The target is a DUF5655 domain-containing protein.

Target sequence: MDIQTFFASFPESYKIYLVVNEVIDALGPSVVQITTSQIRYTASHHFAYLWIPGRYQKGRVAPLVLSIPLPYVDATVEWKEVVEVSPKVFMHHKELWTSSDLDHRLVHILRSSYAQ

Starting antibody Fv, with VH and VL each numbered sequentially: VH: QVQLQQSDAELVKPGASVKISCKASGYSFTVFLMHWAKQKPEQGLEWIGYIFPYNGNTKYNEKFKGKATLTADKSSSTAYMQLNSLTSEDSAVYFCKRLFSKHWGQGTTLTVSS VL: DIQMTQSPASLSVSVGETVTITCRASENIKNKLAWYQQKQGKSPQLLVYAASVLADGVPSRFSGSGSGTQYSLKINSLQSEDFGSYYCQHYYRTPFTFGGGTRLEIK

The predicted pose of the binder on its target:
Amino acid sequence: MDIQTFFASFPESYKIYLVVNEVIDALGPSVVQITTSQIRYTASHHFAYLWIPGRYQKGRVAPLVLSIPLPYVDATVEWKEVVEVSPKVFMHHKELWTSSDLDHRLVHILRSSYAQ
Amino acid sequence: QVQLQQSDAELVKPGASVKISCKASGYSFTVFLMHWAKQKPEQGLEWIGYIFPYNGNTKYNEKFKGKATLTADKSSSTAYMQLNSLTSEDSAVYFCKRLFSKHWGQGTTLTVSS
Amino acid sequence: DIQMTQSPASLSVSVGETVTITCRASENIKNKLAWYQQKQGKSPQLLVYAASVLADGVPSRFSGSGSGTQYSLKINSLQSEDFGSYYCQHYYRTPFTFGGGTRLEIK
Repeated sequence: MDIQTFFASFPESYKIYLVVNEVIDALGPSVVQITTSQIRYTASHHFAYLWIPGRYQKGRVAPLVLSIPLPYVDATVEWKEVVEVSPKVFMHHKELWTSSDLDHRLVHILRSSYAQ
Repeated sequence: QVQLQQSDAELVKPGASVKISCKASGYSFTVFLMHWAKQKPEQGLEWIGYIFPYNGNTKYNEKFKGKATLTADKSSSTAYMQLNSLTSEDSAVYFCKRLFSKHWGQGTTLTVSS
Repeated sequence: DIQMTQSPASLSVSVGETVTITCRASENIKNKLAWYQQKQGKSPQLLVYAASVLADGVPSRFSGSGSGTQYSLKINSLQSEDFGSYYCQHYYRTPFTFGGGTRLEIK
């Protein structure tokens, strides 16, 4: 699946994705894999995921969610949800309503996951 | 509202250096790349490079390596471009920009003359 | 480096006409292409990014299209405020080169 197909019905999500993708590219090299449900970024491990809540839910939902696995629970960002998905792996979900939701603290957490 | 305010026009002699500033407001300065471009009428637009203010990482067009140095000051939300060993070929308008932002900086005219 | 070949270099047209400007990339740029408008004496402004997405506030008479190596900017029903210069730029991999530009003059 390609990027255009993934965002075909979600133009507002695509606008935010373009900004997030630029920032992730600036962190360093990574491999991008796209399925029907998500975009996954991989370096030394899978360090970031993007997905579209509106594909699964009706009503007012965030255009895009950034999900970041960490070996600890971060308390510096206001997360929508943090889920322990396996021992010592905590998935942190951040709603992105606009590209402005990608702030300094969130980028720091992205960098931390990238560096694991 | 996103704004990029550049420093005033400069008139300088050959061999000098100049430092052009680009002050950002209305967004989180550190999390977005700041790009720079050069414009001469007969040569159009040229991409100089970018800086990622979060960590100071830069990428340069090879043409401008050694000529331009990009820096950022997080505390003042200001990006800088220093141009060294100036010649008449460096006379141009220089812009700062964010890649997906509608408006660029207003431009800084550099005139290098003896 | 990825070269961007933009055509035409200049164009004289009347208000109400439809204009198409093209950019050809020397390799596939995966729709990572922007179009800018620059009015005389001013800084460039973003019209289109991701090949086809209109920037906020851009009139619907502007549209971007294309894929791979071939991209176009179309202006339907040209207005007097549309004259100026137009540039494409890819952002697929550094350096993010611009096309040579198109000067659009209103007749």

All structures and outcomes here are computed predictions, and none has been confirmed by experiment.

## Candidate 1

The first candidate combines L to K at VH position 99 with Y to Q at VL position 49. The leucine lies against target E22, and the tyrosine against target K15 and L18. Predicted binding is much weaker, so the starting design remains the reference. No reliable binding arrangement emerges. Lost nonpolar contact is a plausible cause, but the two effects cannot be separated.

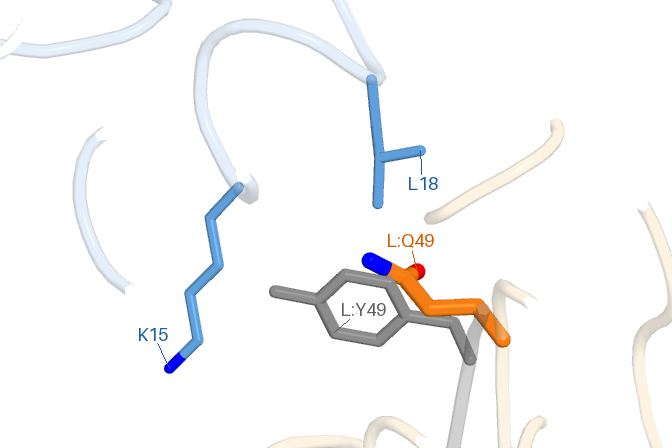
Y to Q at VL position 49 beside target K15 and L18, with the old side chain gray, the new one orange and target residues blue. The close-ups each come from a single predicted structure, whose polar contacts are dashed; the text follows the consensus of the predictions, so the two can differ.

## Candidate 2

K to R at VH position 102 changes a CDR-H3 residue with no consistent target contact. The candidate outperforms the reference in silico and replaces it. The arginine also lacks a regular partner, but VH V31 now meets target L102 and VH F100 meets target E22. The benefit may be indirect, through loop positioning.

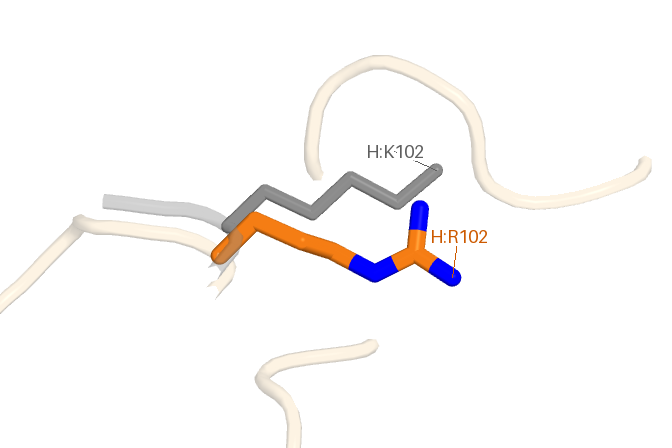
K to R at VH position 102, with no target residue near enough to show.

## Candidate 3

S to D at VH position 28 accompanies F to Y at VH position 52. The serine grazes target H104, and the phenylalanine rests on target A26. The pair is predicted to stabilize the complex, and both are carried forward.

VH D28 lies against target H104 and hydrogen-bonds to its backbone. VH Y52 keeps the A26 contact and hydrogen-bonds to target R111, as does the VH T30 backbone. VH V31 shifts from target L102 and D103 to V23. The added hydrogen bonds probably help, although neither substitution can be credited alone.

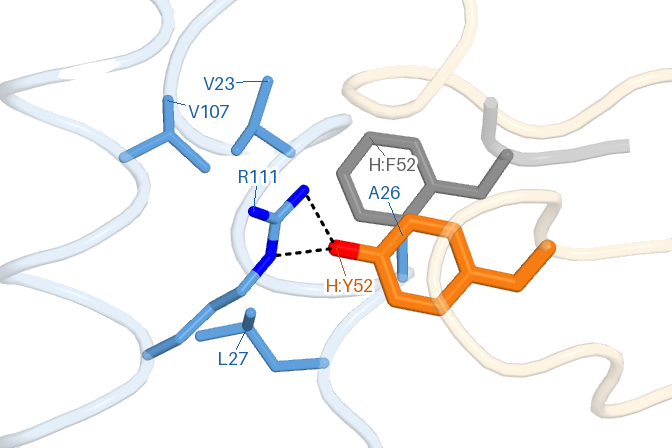
F to Y at VH position 52 among target V23, A26, L27, V107 and R111.

## Candidate 4

F to L at VH position 100 replaces a ring that contacts target L18 and E22. This candidate is predicted to bind better and becomes the reference. The leucine keeps only the E22 contact, while VL K32 gains a salt bridge to target D25. The smaller side chain may let that charged pair approach.

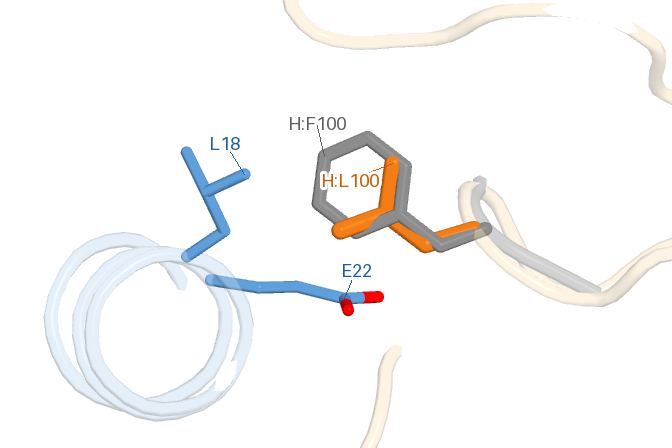
F to L at VH position 100 beside target L18 and E22.

## Candidate 5

D to K at VH position 28 is paired with K to N at VL position 32. The aspartate hydrogen-bonds to the target H104 backbone, and the lysine pairs with target D25. The result is expected to be a much weaker binder and is dropped. Its placement is uncertain, but neither replacement can reproduce the original interaction, which may explain the loss.

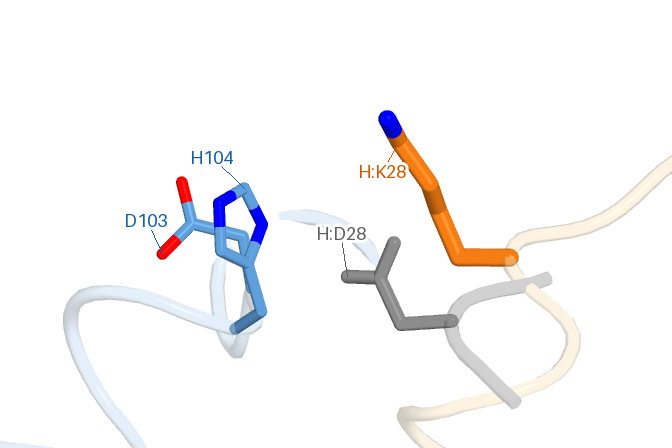
D to K at VH position 28 near target D103 and H104.

## Candidate 6

N to I at VL position 31 alters a CDR-L1 residue that only brushes target Q4. Predicted binding is far weaker, and the reference stands. The antibody cannot be placed reliably, and so marginal a contact does not explain so large an effect.

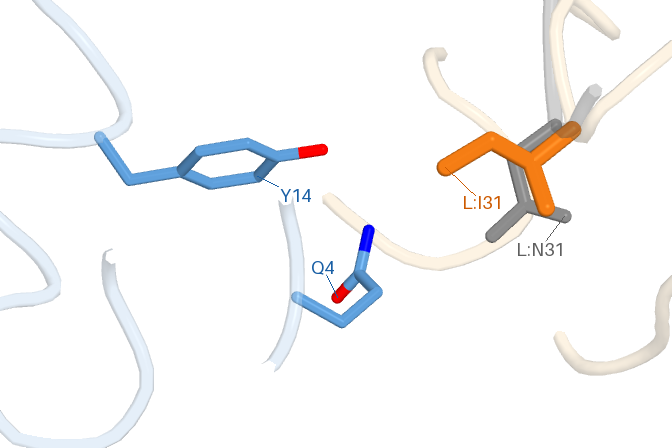
N to I at VL position 31, overlaid on the reference pose near target Q4 and Y14.

## Candidate 7

The substitutions are T to W at VH position 30 and V to K at VH position 31. The threonine backbone hydrogen-bonds to target R111, and the valine sits among target V23, H104 and V107. The candidate underperforms severely in silico and is discarded. No dependable complex is modelled. A charge in the valine's largely nonpolar surroundings, or a bulky ring beside it, could be responsible.

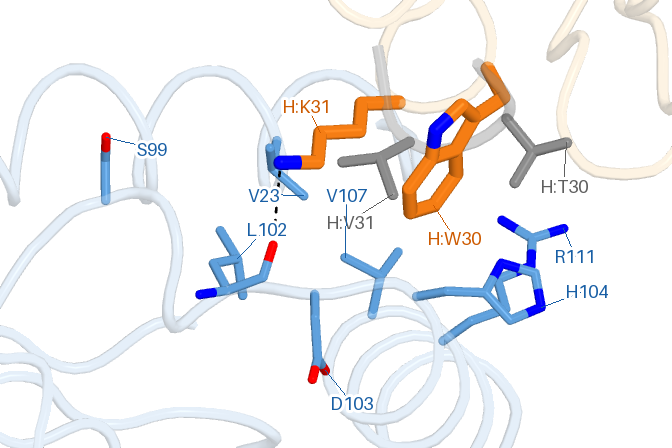
T to W at VH position 30 and V to K at VH position 31, with target residues including V23, H104, V107 and R111.

## Candidate 8

Y to Q at VH position 54 removes a CDR-H2 ring lying against target R111. The substitution is predicted to destabilize the complex greatly and is not kept. Glutamine hydrogen-bonds to R111, but VH T30 and Y52 lose their bonds to it. The ring may hold the arginine where those partners can reach it.

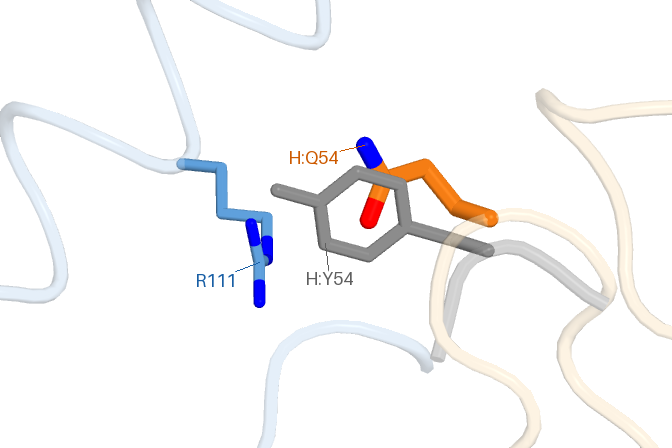
Y to Q at VH position 54 beside target R111.

## Candidate 9

M to L at VH position 34 comes with S to Q at VH position 101. Neither original residue touches the target consistently. Predicted binding is stronger, and both substitutions enter the reference. The new residues make no lasting target contact either, so the contacts leave this joint gain unexplained.

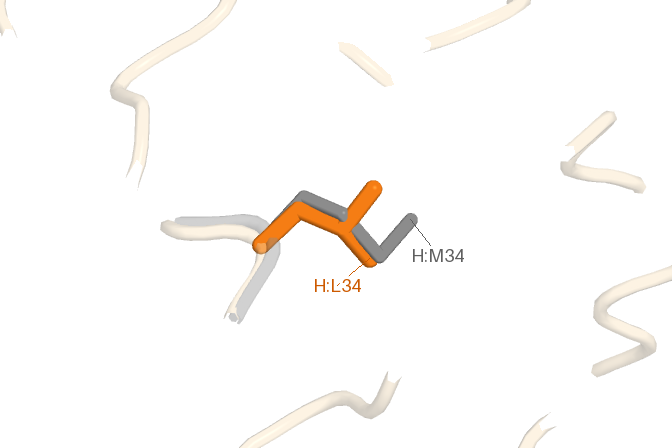
M to L at VH position 34, with no target residue in drawing range.

## Candidate 10

This candidate joins Y to R at VH position 54 with L to F at VH position 99. The tyrosine rests against target R111, while the leucine now only skims target E22. It is predicted to bind far worse, and the reference is retained. No clear binding mode is found. Repulsion from target R111 and crowding near E22 are both possible causes.

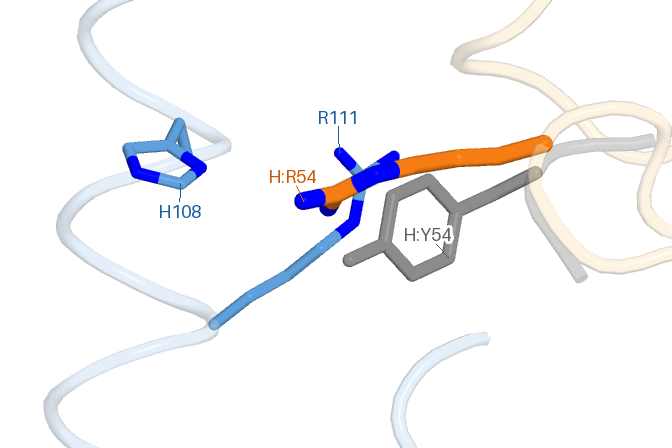
Y to R at VH position 54, overlaid on the reference pose near target H108 and R111.

## Candidate 11

Y to L at VH position 54 exchanges the ring against target R111 for an aliphatic side chain. The candidate underperforms in silico and is set aside. Leucine makes only glancing contact with target V107 and R111. VH T30 and Y52 again lose their bonds to R111, and VH V31 leaves target V23. Hydrophobicity alone apparently cannot replace the flat ring.

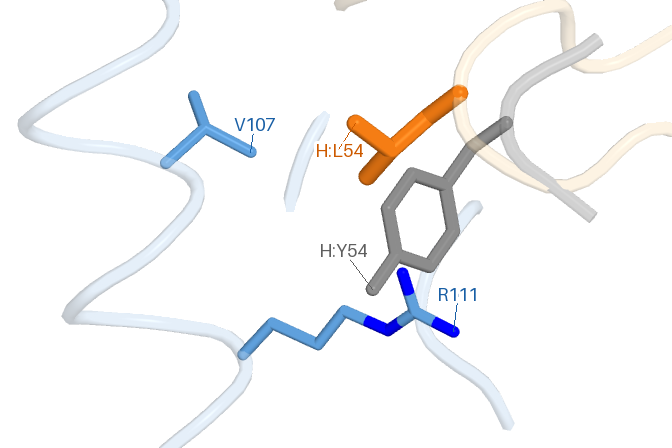
Y to L at VH position 54 near target V107 and R111.

## Candidate 12

L to V at VH position 33 shortens a side chain that rests on target A26. A weaker binder is expected, so leucine stays. Valine scarcely reaches A26, and VH V31 loses contact with target V23. Leucine's extra length seems necessary to meet the small alanine.

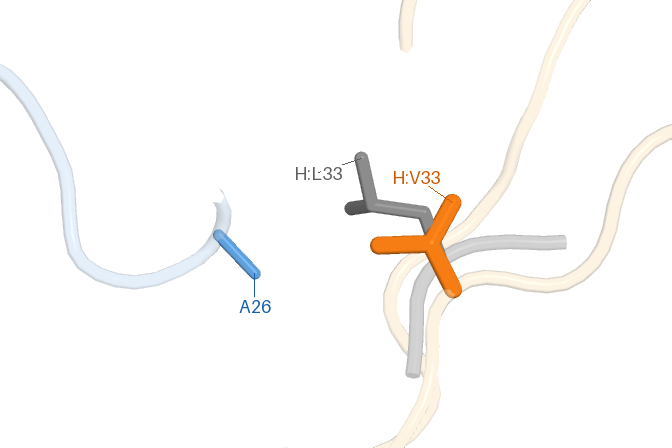
L to V at VH position 33 beside target A26.

## Candidate 13

T to Q at VH position 30 is combined with Y to V at VH position 52. Both original residues hydrogen-bond to target R111, and the tyrosine also covers target A26. Predicted binding is weaker, and neither is adopted. Glutamine lies against target H104, valine has no persistent partner, and VH V31 and F32 lose target V23 and E22, respectively. The lost ring contact and R111 bonds probably outweigh the gains.

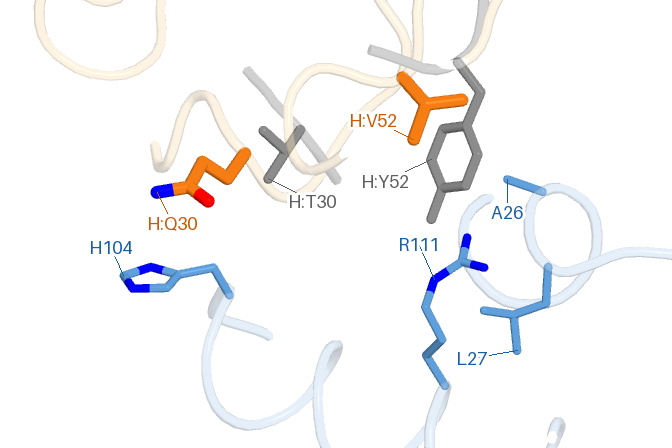
T to Q at VH position 30 and Y to V at VH position 52, with target A26, L27, H104 and R111.

## Candidate 14

L to F at VH position 33 accompanies K to R at VL position 32. The leucine contacts target A26, and the lysine forms the salt bridge to target D25. Together they are predicted to destabilize the complex sharply, leaving the reference unchanged. The modelled arrangement is too uncertain to assign contacts. Since hydrophobicity and charge are preserved, size or shape at either site is the likelier problem.

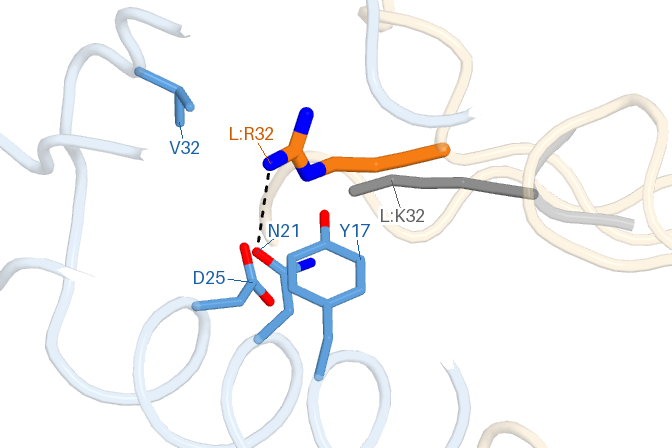
K to R at VL position 32 among target Y17, N21, D25 and V32.

## Candidate 15

T to S at VH position 30 removes a methyl group from the residue whose backbone bonds to target R111. The candidate is predicted to bind worse and is not retained. Serine only grazes target H104, and both it and VH Y52 lack the R111 bond. VH Y54 gains a hydrogen bond to target H108, but VH V31 and F32 lose target V23 and E22. Threonine's branching may support the local shape of CDR-H1.

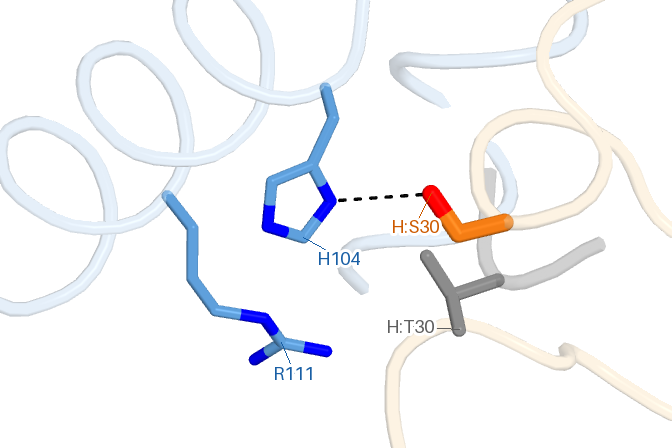
T to S at VH position 30 near target H104 and R111.

## Candidate 16

Y to W at VH position 52 is paired with Y to M at VL position 49. The VH tyrosine contacts target A26 and R111, and the VL tyrosine contacts target L18. Predicted binding is essentially unchanged, and the reference is kept. Tryptophan spreads over target A26, L27 and V107, while methionine preserves the L18 contact. Broader nonpolar contact may offset the loss of the R111 hydrogen bonds from VH positions 30 and 52.

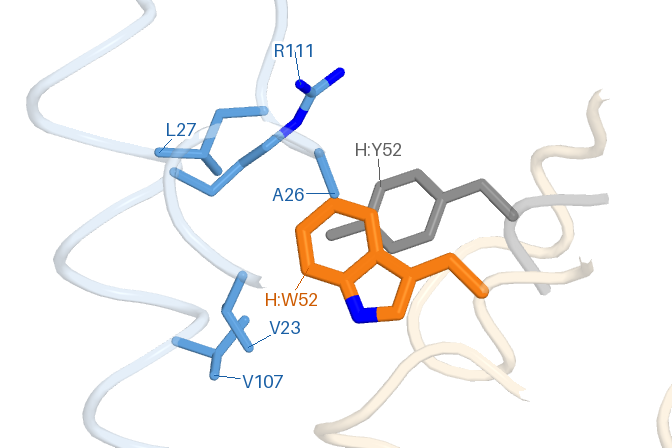
Y to W at VH position 52 among target V23, A26, L27, V107 and R111.

## Candidate 17

L to W at VH position 99 enlarges a residue in light contact with target E22. This is expected to be a far weaker binder and is dropped. Tryptophan settles against E22, but VH L100 loses that contact and VL K32 loses its salt bridge to target D25. The large ring probably displaces these neighbouring interactions.

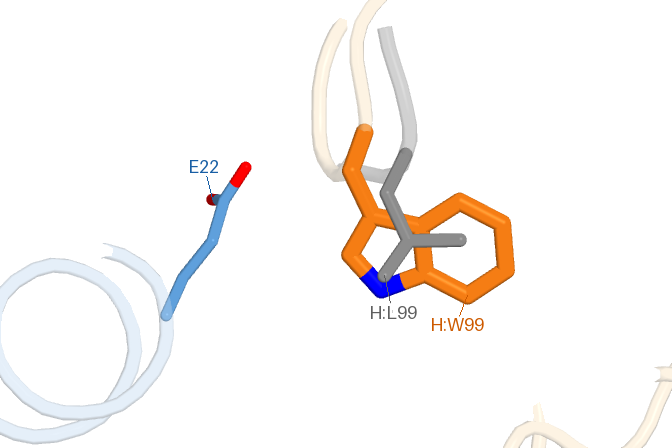
L to W at VH position 99 beside target E22.

## Candidate 18

Y to N at VH position 52 and Y to D at VH position 54 replace both rings that contact target R111, the former also touching target A26. The candidate underperforms by a wide margin in silico, and the reference holds. Aspartate forms a salt bridge with R111, while asparagine hardly reaches it and gives up A26. Charge pairing apparently does not compensate for the missing aromatic surface.

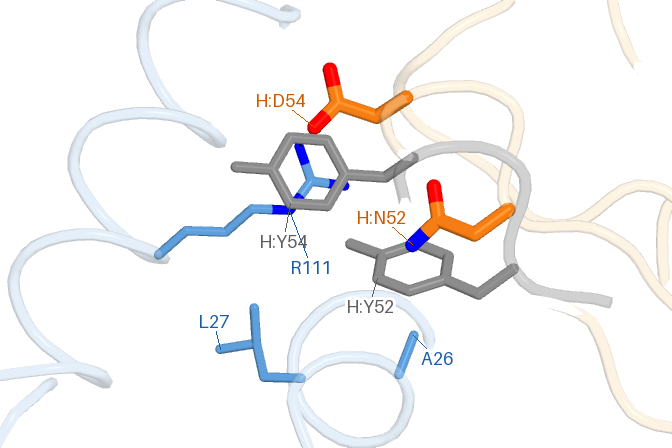
Y to N at VH position 52 and Y to D at VH position 54, with target A26, L27 and R111.

## Resulting design and target preferences

Candidate 9 is the best overall, with much stronger predicted binding than the start and a confidently modelled interface. Its substitutions all lie in VH: S to D at position 28, M to L at 34, F to Y at 52, F to L at 100, S to Q at 101 and K to R at 102.

Final sequence: VH: QVQLQQSDAELVKPGASVKISCKASGYDFTVFLLHWAKQKPEQGLEWIGYIYPYNGNTKYNEKFKGKATLTADKSSSTAYMQLNSLTSEDSAVYFCKRLLQRHWGQGTTLTVSS VL: DIQMTQSPASLSVSVGETVTITCRASENIKNKLAWYQQKQGKSPQLLVYAASVLADGVPSRFSGSGSGTQYSLKINSLQSEDFGSYYCQHYYRTPFTFGGGTRLEIK

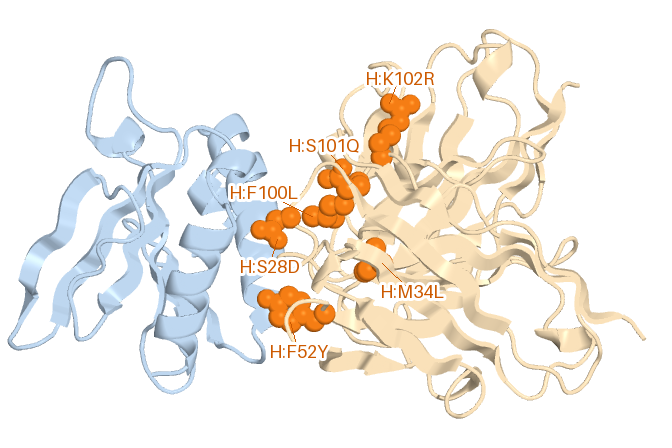
The final complex, with the target pale blue, the binder pale orange and side chains that differ from the start as orange spheres.

The predictions favor nonpolar side chains against the target's helices. VH V31, F32 and L33 cover target V19, V23, A26 and V107, while VL Y49, A50 and V53 cover target Y14, K15 and L18. Around target R111 they favor threonine at VH position 30 and aromatic rings at VH positions 52 and 54, with tyrosine the best of those tried at 54. They also favor leucines at VH positions 99 and 100 near target E22, and VL K32 opposite target D25. VH D28 against target H104 is supported only as part of a pair, as are VH L34 and Q101, which, like VH R102, lack consistent target contact.

The predictions disfavor trading the CDR-H2 rings for polar or aliphatic residues, even when a new hydrogen bond or salt bridge forms. They also weigh against trimming VH T30 or L33, placing tryptophan at VH position 99, and replacing VL N31 with isoleucine. On the less direct evidence of paired substitutions, lysine at VH positions 28, 31 or 99 is also best avoided.